User: A binder has to cover a protein's greasy patches while accommodating the charges and backbone groups around them. How does that problem look on this DUF86 domain-containing protein from Gammaproteobacteria?

Target: MVEDVVRNKIRSLMRSLERVRTKIPASADALANDVDLQDIVVINLERAVQQAVDIATYVIADHGLRAPSGMADGFRILSEQGWISDATASSMRAATGFRNIAVHEYDKLNWQIVYAIGTVHLDDFRRYVAELNESSAIRL

Starting minibinder, 88 residues: MTKKEEISDLVAAIAYLILFKGHDYDKVKPLQEGFSEEARKQVKKMVDFAKENFDKDLSDEENMKAFKEFQELAEKLLKLVLKDLENQ

Folding the sequences together gives this model.
């Protein structure tokens, strides 16, 4: 069922965010100097972004809307429909930039930015989910 | 927490606000207290870059490239602020 698929993706997204919250160290410098924490934090942030993208893609297809041209475009489509705010869409689009570096050019990651994503930006993921849940995009 | 760690966290906060909170110089202006003119110019450059690149409808490849370049600007800011600390 459509709501079951989205609900499972949200659950998976939340697990990844919790993993980041528990593993993120006390400072950006501490993250930059610990390869094991780097790996744990990055893989779970990458998974969180991917789940957010997958939710968007699923909802867009379920409503028969235009296919996204890429991951960032999916969030723009949701915003155009009024299902998420422009601010939320902007934050989530920026997160796809991080995810693409993490997947394709891991050695080019800036650990200050990763740290900020893994601390303050976690709330933006939660806001994304909350806005979708409050919208008409997900039929219950 | 060392002064170096404090500077690193401050740069992270500035980069986050620029990247994720609307590319608004006014939001990062209070965080620049004590920065040299060169460091303040770098923050302005980061804001201008973000406005120019992240408010557009970018492909995934273009977005990754812009994000990578933004990271380089943030690293330069960190180096400038740490250099200023050494000169105190």
């Amino acid at each position: 069922m459509v709501e079951d698929v989205v609900r499972n993706k949200i659950r998976s997204l939340m697990r990844s965010l919790e993993r980041v919250r528990t593993k993120i160290p006390a400072s950006a410098d501490a993250l930059a100097n610990d390869v094991d924490l780097q790996d744990i934090v990055v893989i779970n942030l990458e998974r969180a972004v991917q789940q957010a993208v997958d939710i968007a893609t699923y909802v867009i297809a379920d409503h028969g809307l235009r296919a996204p041209s890429g991951m960032a475009d999916g969030f723009r489509i949701l915003s155009e429909q009024g299902w998420i705010s422009d601010a939320t869409a902007s934050s989530m689009r920026a997160a796809t930039g991080f995810r693409n570096i993490a997947v394709h050019e891991y050695d080019k990651l800036n650990w200050q930015i990763v740290y900020a994503i893994g601390t303050v930006h976690l709330d933006d993921f939660r806001r994304y989910v909350a806005e979708l849940n409050e919208s008409s995009a997900i039929r219950l | 927490m060392t002064k170096k760690e404090e500077i690193s966290d401050l740069v992270a906060a500035i980069a986050y606000l620029i990247l994720f909170k609307g590319h608004d110089y006014d939001k990062v202006k209070p965080l620049q207290e004590g920065f040299s003119e060169e460091a303040r110019k770098q923050v302005k450059k980061m804001v201008d870059f973000a406005k120019e690149n992240f408010d557009k409808d970018l492909s995934d490849e273009e977005n990754m490239k812009a994000f990578k370049e933004f990271q380089e600007l943030a690293e330069k800011l960190l180096k400038l602020v740490l250099k200023d600390l050494e000169n105190q």

Advisor: The site is mostly helical, mixing nonpolar and charged side chains, with loops that offer backbone hydrogen bonds. The binder meets it mainly through helices 1 and 4. All structures here are predicted, and the binding outcomes are computed from them, not measured. Each step makes one replacement in the parent, the best design so far.

User: What is the expected outcome of M64K relative to the starting design?

Advisor: Binding is likely to be severely impaired. Met64, on binder helix 4, lies against the target's Asn100 and Ile101, while the lysine variant has no reliable predicted binding arrangement. Placing a charge against nonpolar Ile101 is plausibly costly. The starting design remains the parent.

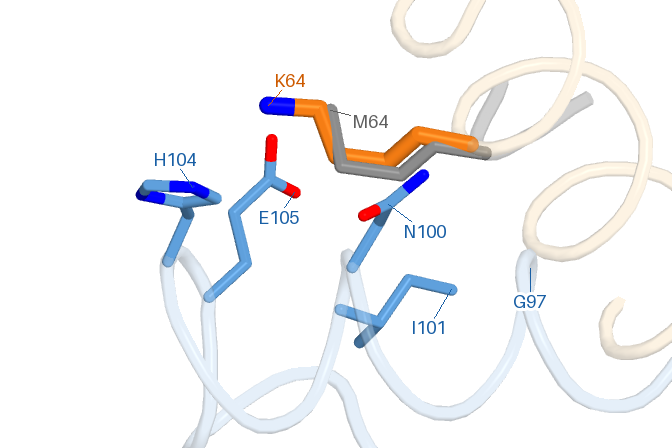
M64K is shown with the old side chain in gray, the new one in orange, and target residues including Asn100, Ile101 and Glu105 in blue. Here and below, any dashes link polar atoms that lie close in one sampled model; the text follows the consensus of the predictions, so the two can differ.

User: What is the net effect of D9E?

Advisor: A predicted loss in binding. Asp9, on binder helix 1, touches the target's Ser27 and hydrogen-bonds to the backbone of its Ala28. With glutamate, the placement of the binder becomes uncertain. The charge is unchanged, so the extra methylene may fit poorly against this loop. The parent keeps aspartate.

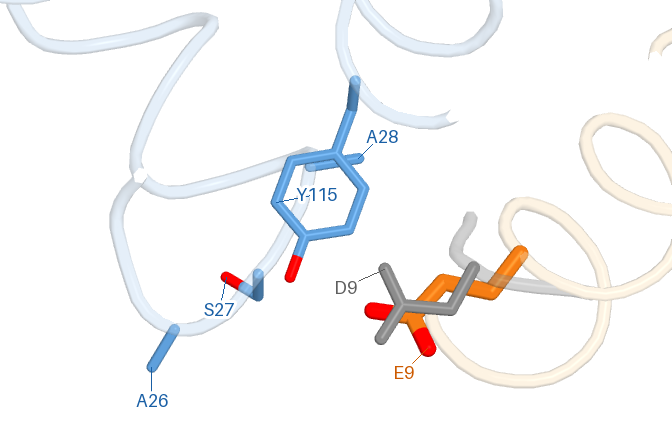
D9E is shown beside target Ala26, Ser27 and Ala28.

User: Is the F67I variant a stronger binder than the parent?

Advisor: No, it is predicted to be equivalent. Phe67, on binder helix 4, covers the target's Gly97, Phe98, Ile101 and Ile113. Isoleucine trades Ile113 for Ala94, while binder Leu19 gains contact with target Ala94 and Phe98, and binder Gln71 with Phe98. This repacking may compensate for the missing ring. The replacement is not kept.

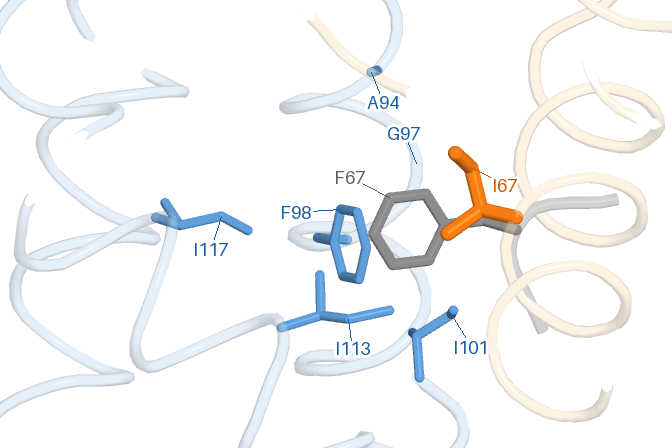
F67I is shown among target Ala94, Gly97, Phe98, Ile101 and Ile113.

User: Where does N63E land relative to the parent?

Advisor: Below it in predicted binding. Asn63, on binder helix 4, hydrogen-bonds to the target's Thr96 and Arg93 backbone. The glutamate variant cannot be placed with confidence. Its carboxylate may be expensive to strip of water so close to the target helix. The parent is unchanged.

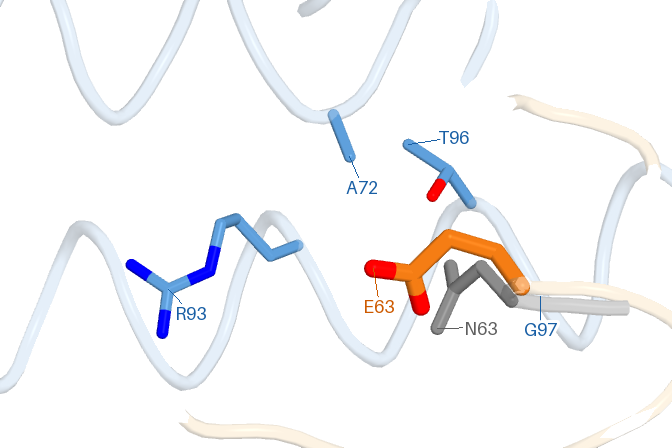
N63E is shown near target Arg93, Thr96 and Gly97.

User: What outcome is expected for D60M?

Advisor: Binding is likely impaired. Asp60, on binder helix 4, nestles against the target's Gly70 and Met71 and hydrogen-bonds to the backbone of Met71 and Ala72. Methionine yields no dependable model of the complex. Backbone NH groups at the start of a helix suit a carboxylate, and a thioether is probably a poor substitute. Asp60 stays.

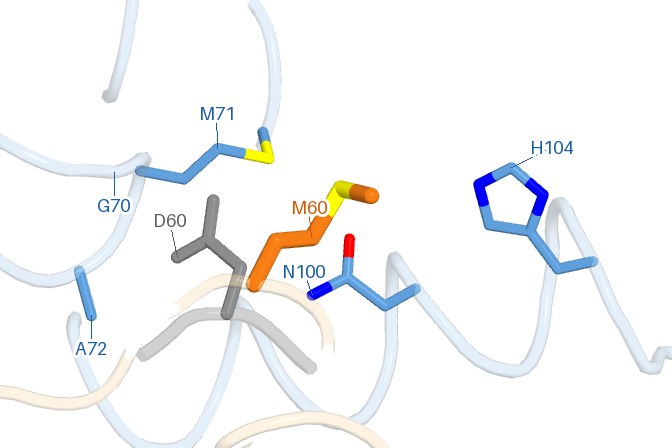
D60M is shown with target Gly70, Met71 and Ala72.

User: What does A12S do to binding overall?

Advisor: It gives a predicted net gain. Ala12, on binder helix 1, rests against the target's Gln112. Serine preserves that contact and adds a hydrogen bond to the Gln112 backbone, so its small hydroxyl seems to find a partner without crowding. Binder Lys4 also gains a salt bridge with target Asp29, which may contribute. The A12S variant becomes the parent.

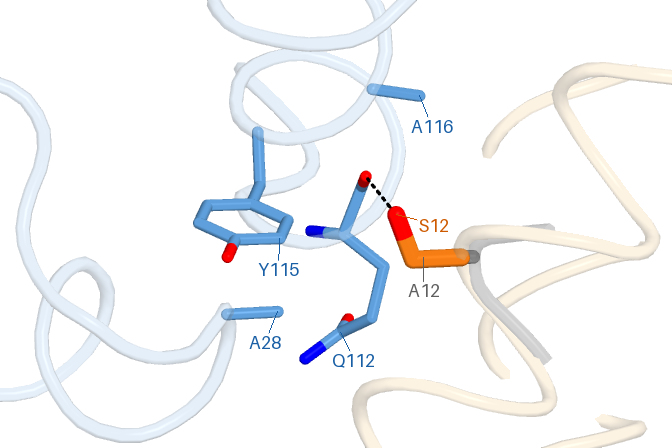
A12S is shown beside target Gln112, Tyr115 and Ala116.

User: With Ser12 in the binder, does M64K make it stronger?

Advisor: No, it is predicted to be much weaker. In this parent, binder Met64 contacts the target's Asn100, Ile101 and Glu105, and lysine again leaves the complex poorly defined. Although Glu105 offers an opposite charge, that apparently cannot make up for losing methionine's nonpolar packing. Met64 stays.

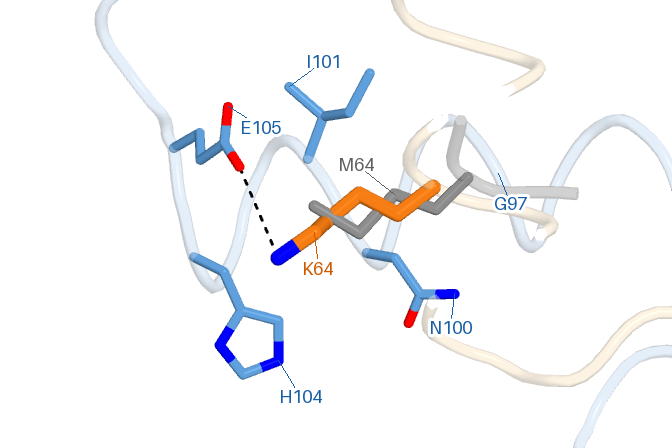
M64K is shown near target Asn100, Ile101, His104 and Glu105.

User: Where does D9N fall against the parent?

Advisor: Far above it in predicted binding. Like aspartate, binder Asn9 touches the target's Ser27 and hydrogen-bonds to the Ala28 backbone, but it also bonds to the backbone of Ala26. An amide can donate as well as accept hydrogen bonds, which probably suits this loop, and removing a negative charge near target Asp29 may help. Elsewhere, binder Val11 gains packing against target Gln112, and binder Lys68 against target Glu105. D9N joins A12S in the parent.

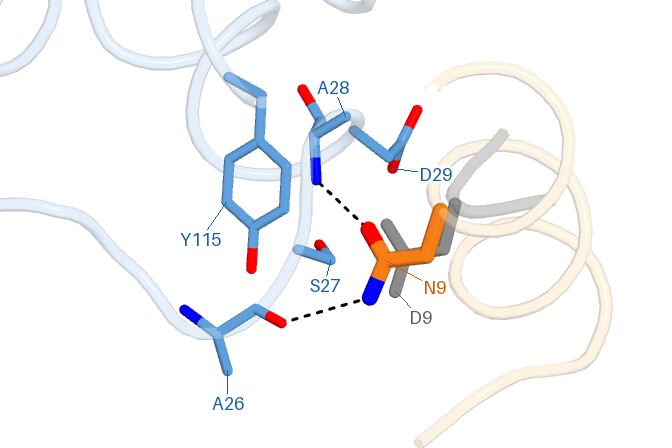
D9N is shown with target Ala26, Ser27, Ala28 and Asp29.

User: How is F20N expected to compare?

Advisor: Binding is likely to be greatly impaired. Phe20, on binder helix 1, spreads across the target's Ser91, Ala94, Ile117 and His121. Asparagine offers only a hydrogen bond to Ser91, and binder Lys21 loses its salt bridge with target Asp124. A small polar group apparently cannot replace the ring's broad surface. Phe20 stays.

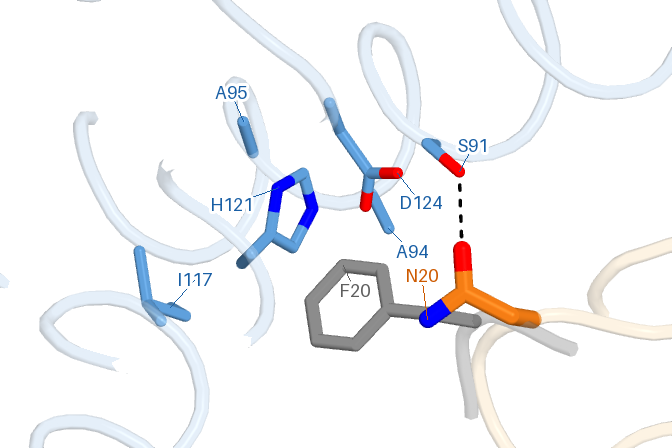
F20N is shown among target Ser91, Ala94, Ile117 and His121.

User: What is the net effect of E5P?

Advisor: Essentially none is predicted. Glu5, on binder helix 1, lies against the target's Ser27 and Asp29, close to the latter's negative charge. Proline only grazes them. Relief from repulsion may offset the lost contact, and proline is often tolerated near the start of a helix. The parent keeps Glu5.

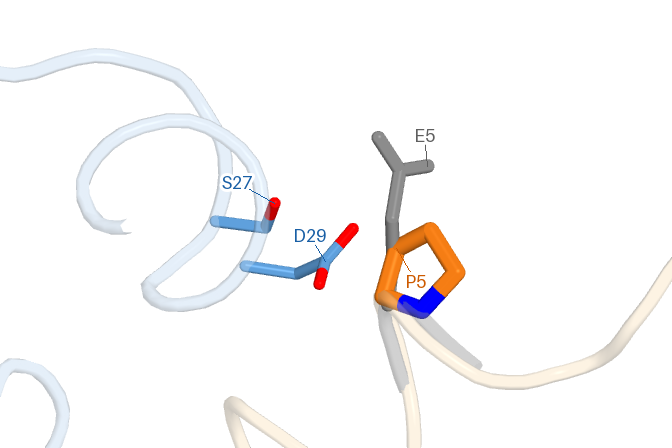
E5P is shown beside target Ser27 and Asp29.

User: Does A15Q make a stronger binder?

Advisor: No, modelled binding is about equal. Ala15, on binder helix 1, scarcely reaches the target's Ile113, whereas glutamine settles against it. However, binder Val11 loses contact with target Gln112, and the backbone of binder Gln71 loses its hydrogen bond to target Asn110. These changes may cancel out, and Ala15 stays.

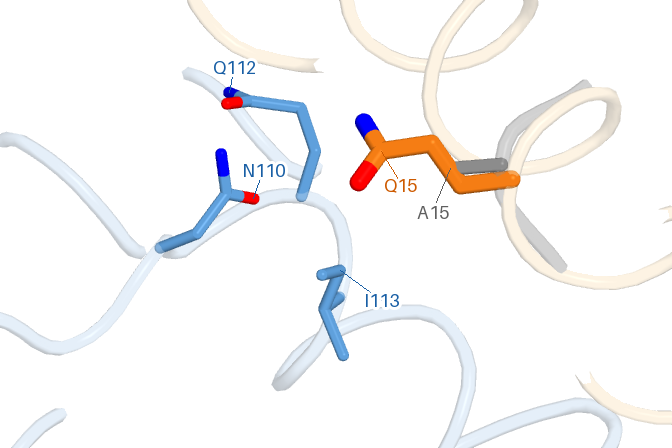
A15Q is shown near target Asn110, Gln112 and Ile113.

User: Where does K4H land?

Advisor: Below the parent, by prediction. Lys4, on binder helix 1, forms a salt bridge with the target's Asp29. Histidine still touches Asp29 and hydrogen-bonds to it, but it is mostly uncharged at neutral pH and probably a poorer partner for the carboxylate. Lys4 is retained.

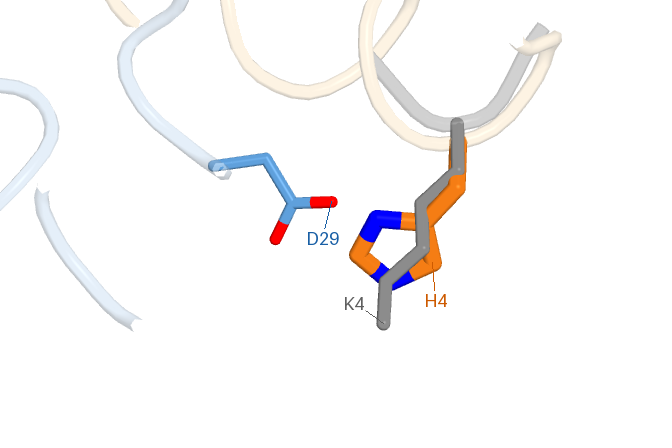
K4H is shown with target Asp29.

User: What is the expected result of M64I?

Advisor: Binding is likely reduced. Binder Met64 spans the target's Asn100, Ile101 and Glu105, but isoleucine reaches only Asn100. Binder Asp60 also loses its packing against target Met71. Being nonpolar seems insufficient here, and methionine's length and flexibility probably matter too. The replacement is dropped.

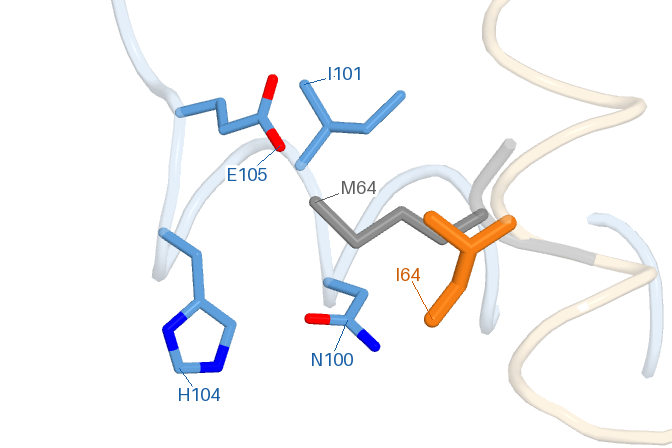
M64I is shown beside target Asn100, Ile101 and Glu105.

User: On balance, what does S12T do?

Advisor: It causes a large predicted loss in binding. In this parent, binder Ser12 hydrogen-bonds to the backbone of the target's Gln112 and Ala116. Threonine bonds to Gln112 and touches Ala116, but gives up those backbone bonds. Other contacts shift too, with binder Glu5 leaving target Ser27 and Asp29, and binder Asp57 approaching the like charge of target Asp73. The added methyl may wedge the binder out of position. Ser12 stays.

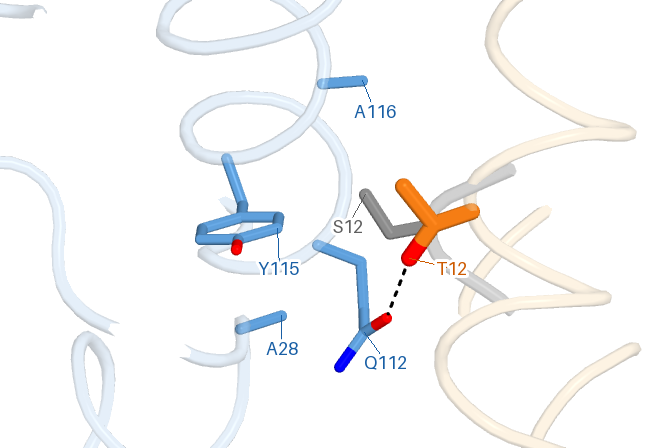
S12T is shown near target Gln112, Tyr115 and Ala116.

User: Is the N9E variant stronger than the parent?

Advisor: No, it is computed to be far weaker. Glutamate keeps binder Asn9's hydrogen bond to the target's Ala28 backbone but loses the bond to Ala26 and the contact with Ser27. Nearby, binder Ser8 lets go of target Asp29, and binder Glu5 of target Ser27. A longer, charged side chain that cannot donate hydrogen bonds appears to disturb the fit along this loop. Asn9 stays.

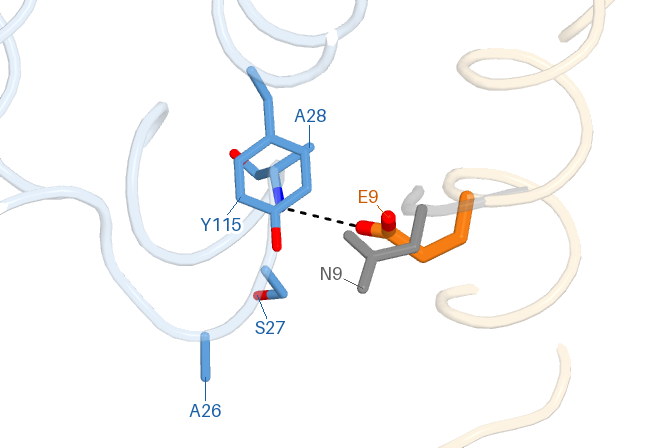
N9E is shown with target Ala26, Ser27 and Ala28.

User: Where does E5H stand?

Advisor: Far below the parent in predicted binding. Histidine touches the target's Ser27 and Asp29 just as binder Glu5 does, and it removes the pairing of like charges. The contacts do not explain this loss. The parent is unchanged.

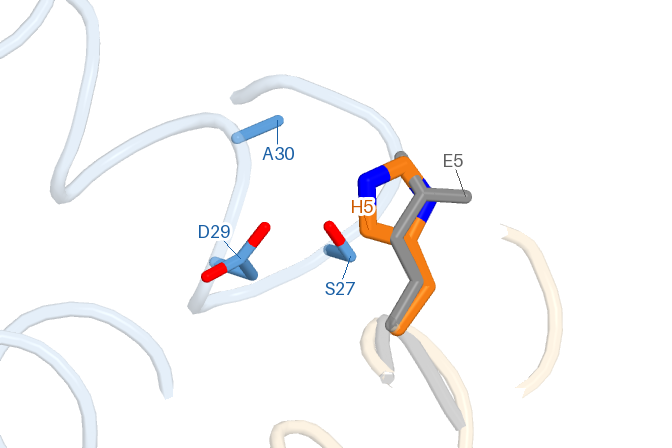
E5H is shown beside target Ser27, Asp29 and Ala30.

User: What outcome is expected for E5Y?

Advisor: Binding is likely to be sharply impaired. Tyrosine also preserves binder Glu5's contacts with the target's Ser27 and Asp29, so again they offer no explanation. Since proline is tolerated while histidine and tyrosine are not, aromatic bulk may be the difficulty, though that is tentative. Glu5 stays.

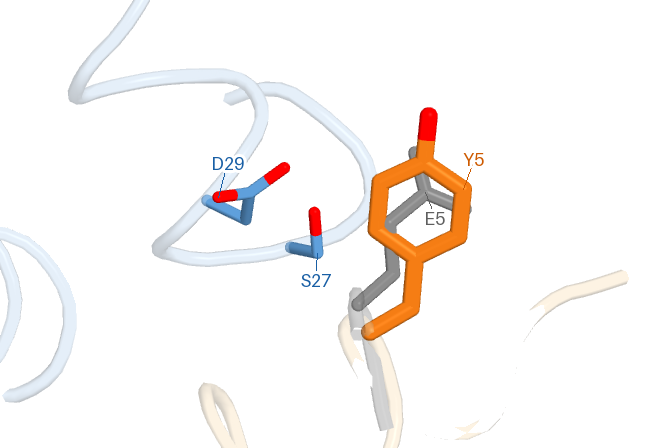
E5Y is shown near target Ser27 and Asp29.

User: What is the net effect of N63M?

Advisor: A predicted gain in binding. Binder Asn63's hydrogen bonds to the target's Arg93 backbone and Thr96 give way to methionine packing against Arg93 and Ala94. The backbone of binder Lys56 now bonds to Arg93, although binder Asp57 sits near the like charge of target Asp73. Given the loss with glutamate, this spot seems to prefer an uncharged chain that can lie along the target helix. N63M is carried into the parent.

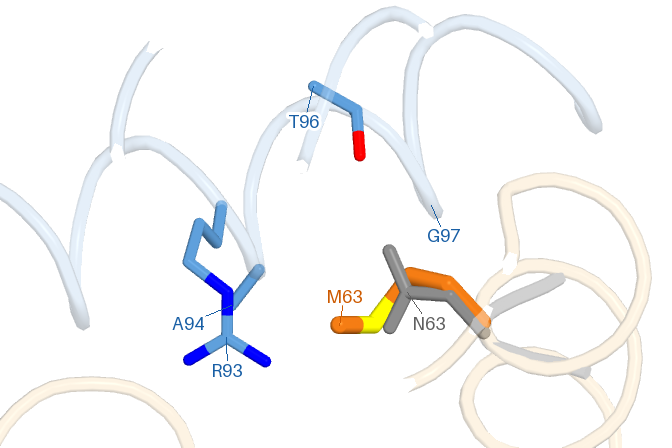
N63M is shown with target Arg93, Ala94 and Thr96.

User: Does A74T bind more strongly than this parent?

Advisor: No, it is expected to be equivalent. Ala74, on binder helix 4, only brushes the target's Asn110 and Ile113. Threonine makes fuller contact with both, but the backbone of binder Gln71 loses its hydrogen bond to Asn110, perhaps cancelling the benefit. Ala74 stays.

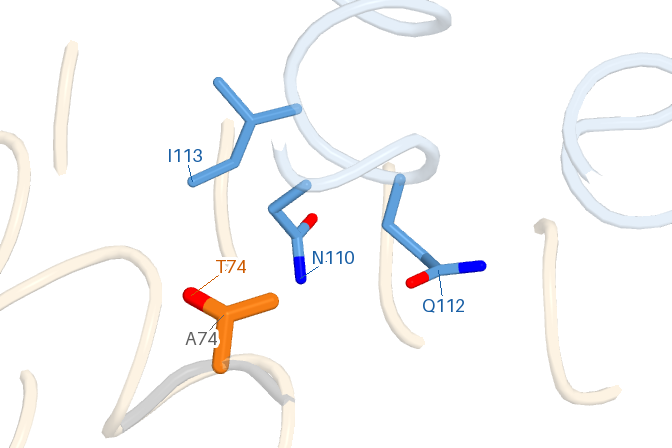
A74T is shown beside target Asn110, Gln112 and Ile113.

User: Which design is best overall?

Advisor: The one carrying D9N, A12S and N63M. It is predicted to bind far better than the starting design, and its interface is modelled with confidence.

Final sequence: MTKKEEISNLVSAIAYLILFKGHDYDKVKPLQEGFSEEARKQVKKMVDFAKENFDKDLSDEEMMKAFKEFQELAEKLLKLVLKDLENQ

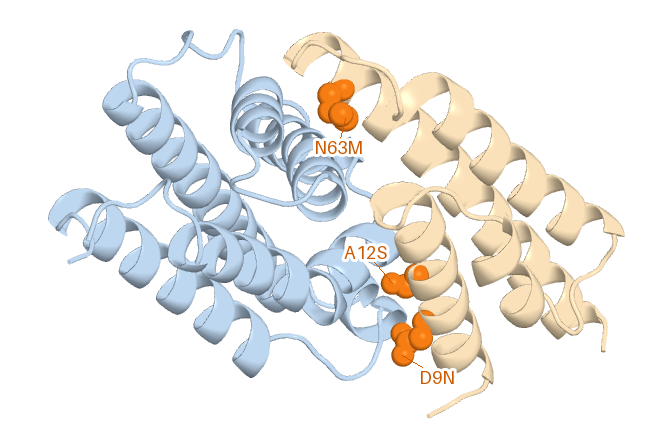
The whole final complex is shown with the target in pale blue, the binder in pale orange, and the side chains changed by D9N, A12S and N63M as orange spheres.

User: What does this target want from a binder?

Advisor: On binder helix 1, the predictions favor compact polar side chains that bond to the target's backbone: Asn9 for Ala26 and Ala28, and Ser12 for Gln112 and Ala116. They also favor a positive charge at binder position 4, facing target Asp29, and the broad ring of binder Phe20 over target Ala94 and Ile117.

On binder helix 4, they favor Asp60 for the backbone of target Met71 and Ala72, followed by long, flexible, nonpolar methionines at 63 and 64. Position 67 accepts either phenylalanine or isoleucine. Binder Tyr16 and Gln71 also make extensive modelled contacts, though no step tests them.

The predictions disfavor glutamate at binder positions 9 and 63, lysine at 64, and branching close to the backbone at 12 and 64. They also count against histidine at 4, aromatic rings at 5, asparagine at 20 and methionine at 60. The larger side chains tried at 15 and 74 add contact without predicted benefit, so what appears to count is matching each side chain's size, charge and hydrogen bonding to the patch it faces.